Engineer: The target is the arsenate-mycothiol transferase ArsC2 from Desulfovibrionaceae: MDRIRVLFVCRHNSGRSQIAEAFLTRFGQGRFEARSAGTEPTAVDPLVIQAMAEVDVDLRGKAAADVRDLLHDSPPYHYVITTSGPDVLKDLPQLPARTARLNWAFPDPEYVTGSKDEQLAAARAIRDDIRTQVIRFLNDF

The starting design is a 66-residue minibinder: SPVTPARLRRAARELRQRRGADEEDLELARILDGLADRIEREGPSPELQQAARYFVDRQRRRMAEQ

The two are predicted to dock like this:
Amino acid sequence: MDRIRVLFVCRHNSGRSQIAEAFLTRFGQGRFEARSAGTEPTAVDPLVIQAMAEVDVDLRGKAAADVRDLLHDSPPYHYVITTSGPDVLKDLPQLPARTARLNWAFPDPEYVTGSKDEQLAAARAIRDDIRTQVIRFLNDF
Amino acid sequence: SPVTPARLRRAARELRQRRGADEEDLELARILDGLADRIEREGPSPELQQAARYFVDRQRRRMAEQ
Repeated sequence: MDRIRVLFVCRHNSGRSQIAEAFLTRFGQGRFEARSAGTEPTAVDPLVIQAMAEVDVDLRGKAAADVRDLLHDSPPYHYVITTSGPDVLKDLPQLPARTARLNWAFPDPEYVTGSKDEQLAAARAIRDDIRTQVIRFLNDF
Repeated sequence: SPVTPARLRRAARELRQRRGADEEDLELARILDGLADRIEREGPSPELQQAARYFVDRQRRRMAEQ
């Protein structure tokens, strides 16, 4: 059975694209092969690990990946979905003609200022909106 | 149109004054004030503007639920 291959991309692969990958994997019923990457990968944000653990997704030890390492995967991705905005792909090679490009703009939780509790609240809000967007995406299949 | 610290602080005040304001409203108000503080301290950036627009929009949706 050929799975639908989806690559989620943000800048750091520390939050947004990791969340999207996890939810598509969780809710995709084995029909999807989801990956995520960043243009400037760092590490999964501890607050994102905590927010995802609250919904029974374990991101501890999950590595951030470089999008340049994944764009040459075979077979090509059916979808490349930016989770931060279209500008994240501006310095990368043009995608194969058959790869669909989608843009789901979410803010980086790292830029939410305040106490750890406020940062976690922002991460939860972003997590929940990404979950809604993934479910919308799934409804098209 | 850029989101200013004043707009963020106004959105936070509206949430605190919302009829039946709950803990979710108070958390969002603190996020909005925190973003205002950061923009005042660091100046605007594309990333801070994206976050500011997102949370102002979330505040607008919350206020519409009255």

What does the site look like?

Analyst: Every structure and binding outcome here is predicted, and none is measured. The site centres on a target loop carrying P107, Y111 and V112, and the following helix from E118 to D129.

On the binder's second helix, E27 rests on target A121, R30 forms a salt bridge with E118, I31 lies against V112, A121 and A122, and R38 hydrogen-bonds to the backbone of E110 and Y111. On its third helix, E47 and L48 meet target Y111, Q50 bonds to the backbone of S84 and F106, Y54 sits against P107, I126 and D129, F55 covers V112 and A122, and R58 pairs with D129. This design is the reference until a mutant beats it.

Engineer: If we make P44D and A51V, do we lose affinity?

Analyst: No, predicted affinity is kept, and the reference stands. Binder position 44 lies in a loop and has no lasting target contact either way. On the third helix, A51 only grazes target P107, while the larger valine settles against it. Binder E27 meanwhile loses its contact with target A121.

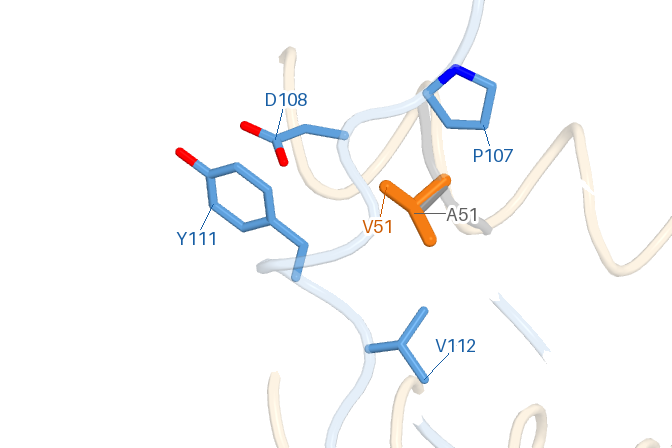
A51V beside target P107, Y111 and V112, with the old side chain gray, the new one orange and target residues blue. In every panel, a dashed line is a polar contact in that particular model; some don't hold up in repeat predictions, and the text doesn't count them.

Engineer: Is A21V with A51V an upgrade?

Analyst: No, more of a sidegrade in the predictions. Binder loop position 21 stays clear of the target. V51 reaches both P107 and Y111 on the target, whose rings suit a small hydrophobic group, but the added contact brings no clear gain in this pair.

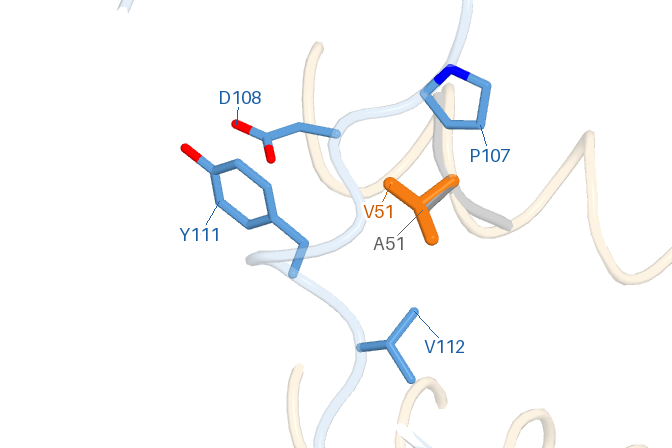
A51V with target P107, D108, Y111 and V112.

Engineer: Any binding benefit from L26R with A51L?

Analyst: None. It's a predicted liability. Neither residue at binder position 26 engages the target. L51 reaches target P107, Y111 and V112, and binder F55 gains A125, but binder I31 loses V112, and R38 and L48 stop packing against Y111. Leucine may crowd out its neighbours, though L26R could also contribute.

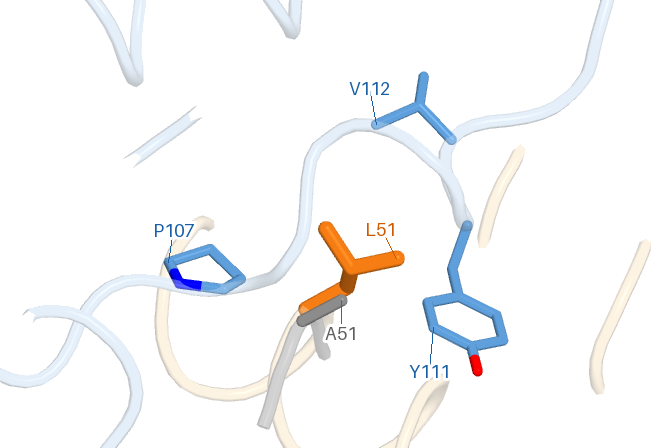
A51L with target P107, Y111 and V112.

Engineer: Do E27F and R38Y leave binding intact?

Analyst: No, they impair modelled binding. The mutant cannot be placed reliably on the target, so its contacts are unknown. E27 touches target A121 in the reference, and R38 bonds to the target loop's backbone. Tyrosine probably cannot reproduce arginine's hydrogen bonds there, but either replacement could be responsible.

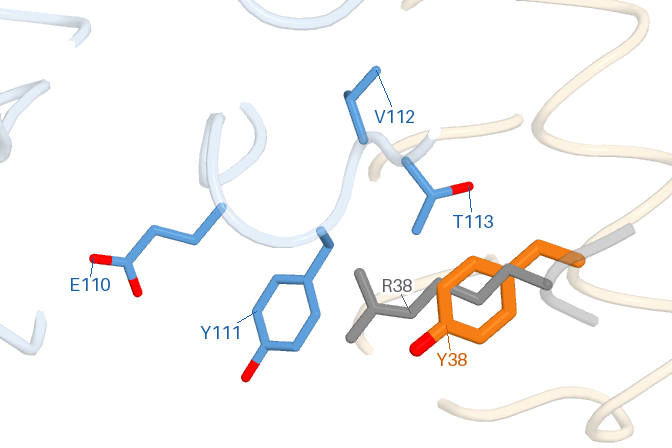
R38Y with target E110, Y111 and T113.

Engineer: Do L35R and E47Q bring about stronger binding than the reference?

Analyst: No, predicted binding weakens sharply, and no dependable arrangement emerges. In the reference, binder L35 brushes target Y111, V112 and T113, and E47 leans on Y111. A long, charged arginine may fit poorly so close to that loop, though its effect cannot be separated from E47Q's.

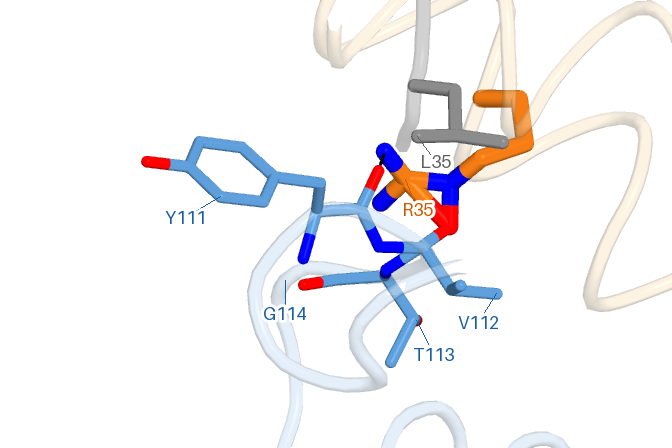
L35R with target Y111, V112 and T113.

Engineer: If we make E27N and L35S, does affinity fall?

Analyst: No, computed affinity holds about level. N27 only skims target A121, S35 just brushes T113, and binder R38 loses its bond to the Y111 backbone. A small polar residue is tolerated at 35 here, so losing leucine is unlikely by itself to explain the previous mutant.

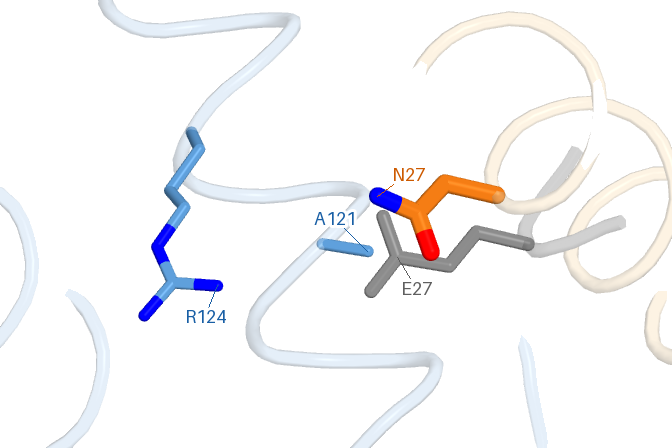
E27N with target A121 and R124.

Engineer: Is I31R with Y54M an upgrade?

Analyst: No, a large predicted downgrade, with no trustworthy placement. Binder I31 normally covers a hydrophobic patch of target V112, A121 and A122, where a charge would probably be costly. Y54 hydrogen-bonds to target D129 and the A125 backbone, and methionine lacks its hydroxyl. Either change could do the damage.

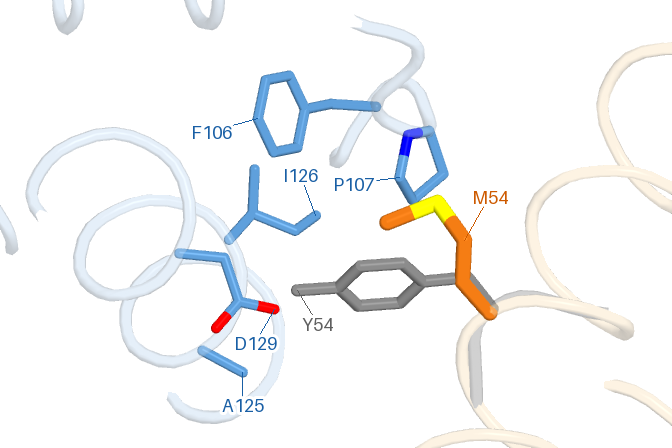
Y54M laid onto the earlier design's pose, with target P107, A125, I126 and D129.

Engineer: Any binding benefit from R38N with R58N?

Analyst: None, the pair is expected to hurt. N38 still bonds to the target's Y111 backbone and adds a bond to T113, but gives up the E110 bond and the packing against Y111. N58 loses arginine's salt bridge to target D129 and its contact with A125. Binder Y54 and F55 gain some packing, while I31 loses target V112 and Y54 its A125 bond. Asparagine may be too short for these jobs, and it carries no charge.

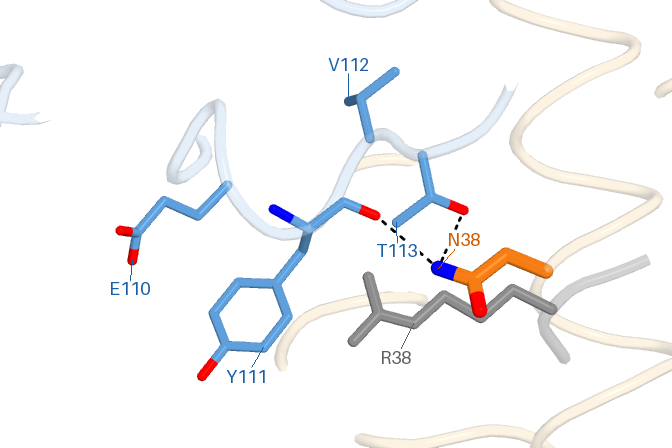
R38N with target E110, Y111 and T113.

Engineer: Do R38L and E47V leave binding intact?

Analyst: No, they badly impair predicted binding, and the binder's position becomes uncertain. Both original residues touch target Y111. The replacements are hydrophobic but shorter, and leucine's side chain cannot hydrogen-bond to the target backbone, which plausibly accounts for part of the loss.

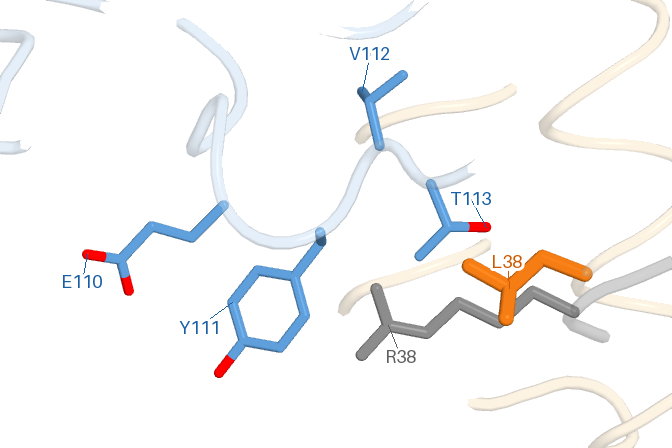
R38L with target E110, Y111 and T113.

Engineer: Do A51M and Y54V give stronger binding than the reference?

Analyst: No, modelled binding is far weaker, with no reliable complex to inspect. Valine has neither Y54's reach across target P107 and I126 nor its hydroxyl for D129. Methionine also adds bulk where alanine only grazes P107, so both may contribute.

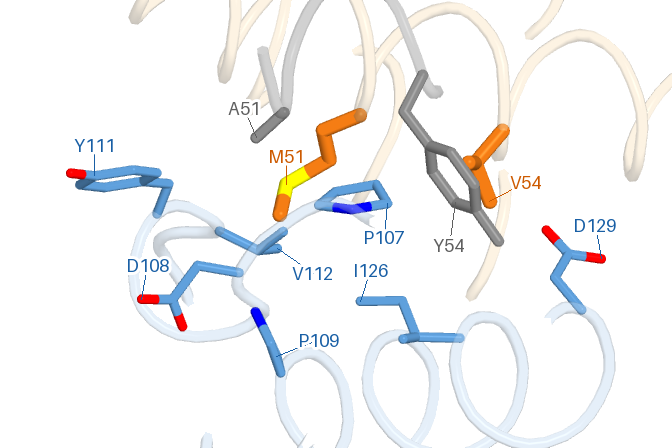
Y54V and A51M with target P107, Y111, I126 and D129.

Engineer: If we make R38V and A51W, do we lose affinity?

Analyst: Yes, predicted affinity falls steeply, and the new contacts cannot be established. Valine removes the side chain that bonds to the target's E110 and Y111 backbone, and tryptophan is probably too large for the space beside target P107.

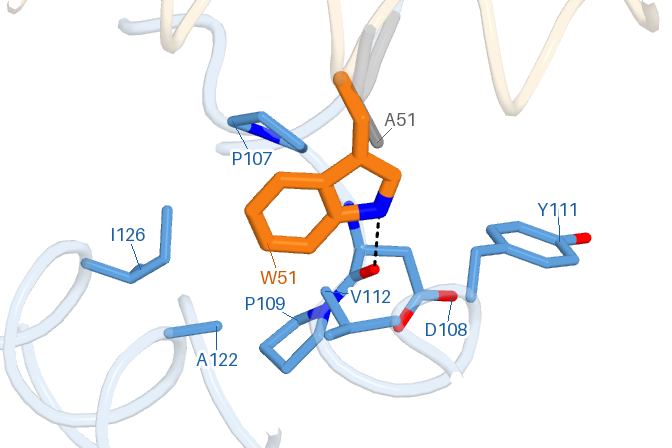
A51W with target P107, Y111, V112 and I126.

Engineer: Is A21V with E27I an upgrade?

Analyst: Yes, a large predicted upgrade, and both replacements enter the reference. Binder position 21 still makes no lasting contact. Position 27 shifts from target A121 to E118, where isoleucine can lie along the side chain's carbons. Removing a negative charge near target D117 and E118 may help too, although the neutral E27N mutant shows no gain. Since A21V also appears in an unimproved mutant, E27I is the likelier cause, but it is never tested alone.

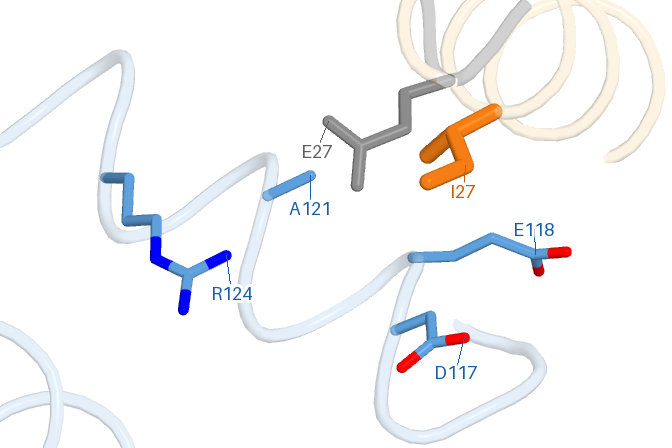
E27I with target D117, E118, A121 and R124.

Engineer: Any binding benefit from R38K with F55V?

Analyst: None. It's a severe computed liability, leaving no convincing placement. Lysine keeps R38's charge but lacks the flat, branched group that may suit its bond to the target's Y111 backbone. Valine is much smaller than F55 and may leave target V112 and A122 uncovered. The blame cannot be divided.

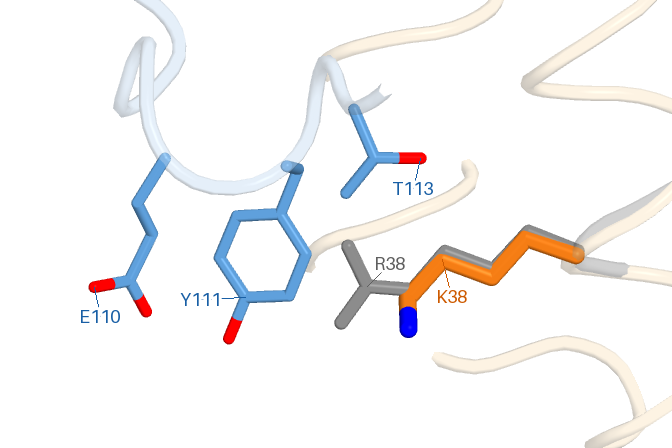
R38K laid onto the earlier design's pose, with target E110, Y111 and T113.

Engineer: Do A51L and Y54W leave binding intact?

Analyst: No, predicted binding suffers greatly. W54 keeps tyrosine's packing partners and a bond to target D129, but loses the bonds to the A125 and I126 backbone. L51 spreads across target P107, Y111 and V112, while binder I31 again loses V112, and R38 and L48 their packing against Y111. The same losses in both leucine mutants support the idea of crowding.

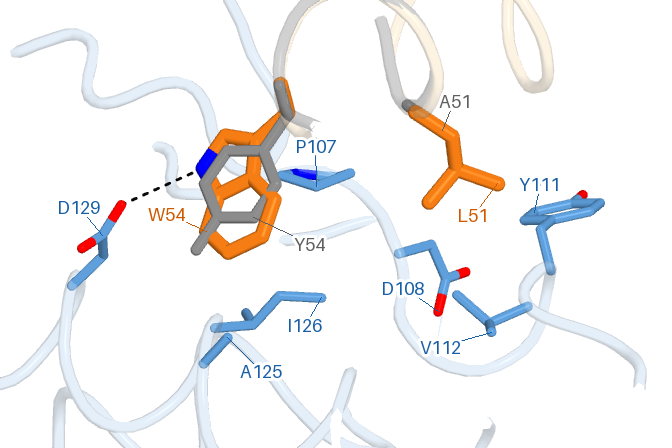
Y54W and A51L with target P107, Y111, V112, A125, I126 and D129.

Engineer: Do Q17E and A51V bring about stronger binding than the reference?

Analyst: Yes, stronger binding is predicted, and both are carried forward. Position 17, on the binder's first helix, has no lasting target contact before or after. V51 turns alanine's glancing touch on target P107 and Y111 into real packing. That is a plausible source of the gain, but the earlier A51V mutants only match their reference. It may depend on I27 or on Q17E, and the contacts don't settle which.

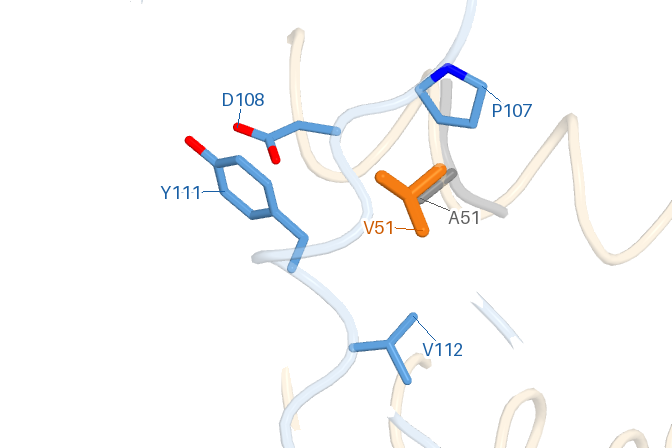
A51V with target P107, D108, Y111 and V112.

Engineer: If we make R38M and Y54W, do we lose affinity?

Analyst: Yes, computed affinity drops a long way. M38 lies against target Y111 and T113 but loses the Y111 backbone bond. W54 keeps a bond to target D129 but loses the one to the A125 backbone, and binder Q50 slips off P107. Both replacements still pack, which suggests that packing cannot stand in for those backbone hydrogen bonds.

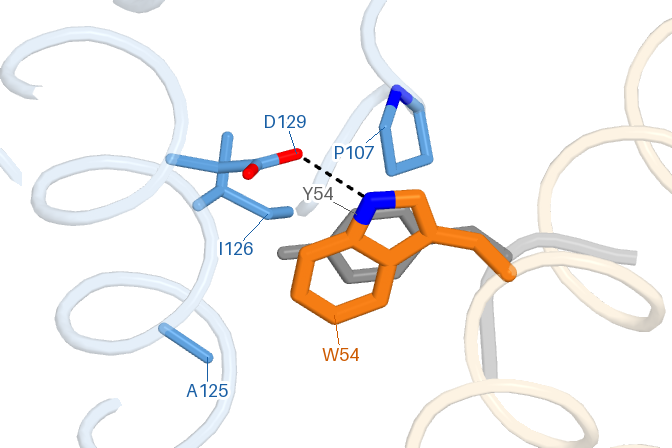
Y54W with target P107, A125, I126 and D129.

Engineer: Is I27E with V51A an upgrade?

Analyst: No, a large downgrade in the predictions. E27 returns to target A121, and A51 hardly reaches P107. Binder R30 loses its salt bridge to target E118, I31 trades E118 for A121 and A122, and F55 gains I126. This mutant retains E17 and V21, so those two appear insufficient, and positions 27 and 51 matter at least as a pair.

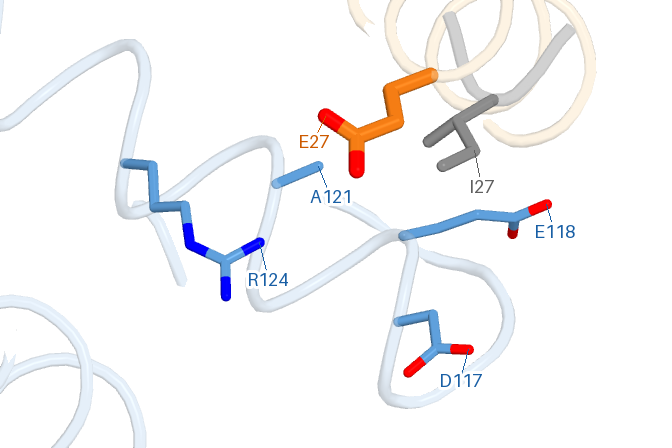
I27E with target D117, E118, A121 and R124.

Engineer: Which design comes out best?

Analyst: The one carrying Q17E, A21V, E27I and A51V. It has a confidently modelled interface and is predicted to bind far better than the start: SPVTPARLRRAARELRERRGVDEEDLILARILDGLADRIEREGPSPELQQVARYFVDRQRRRMAEQ

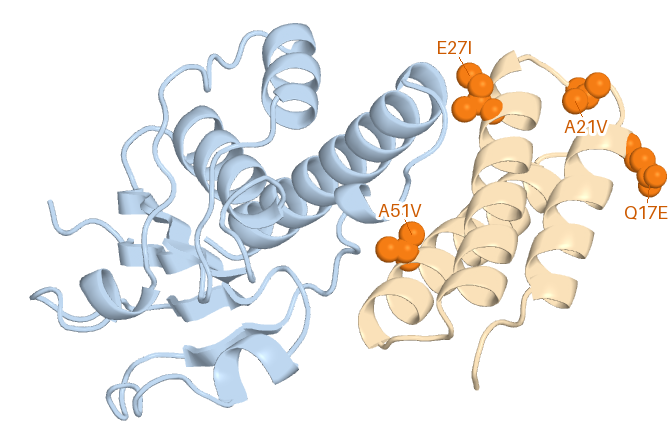
The final complex, with the target pale blue, the binder pale orange and the side chains that differ from the start as orange spheres.

Engineer: So what does this target want from a binder?

Analyst: The predictions favor closely fitted hydrophobic packing together with hydrogen bonds to the target backbone, though paired replacements leave each position's share an inference. On the binder's second helix, they favor isoleucine at 27 and arginine at 30 against target E118, a hydrophobic I31 on V112, and arginine at 38 for the Y111 backbone.

On the third helix, they favor a compact valine at 51 against target P107 and Y111, tyrosine at 54 for D129 and the A125 backbone, a large hydrophobic F55 over V112 and A122, and a long R58 reaching A125. Binder E47 pairs with target R11 and joins L48 on Y111, while Q50 bonds to the S84 and F106 backbone. Binder positions 30, 48 and 50 are never varied, so their case rests on contacts alone.

The predictions argue against leucine or anything bulkier at 51, arginine at 31 or 35, and a return to glutamate at 27. Above all, they favor keeping R38 and Y54, since every mutant replacing either fares worse, even when the charge or an aromatic ring is retained.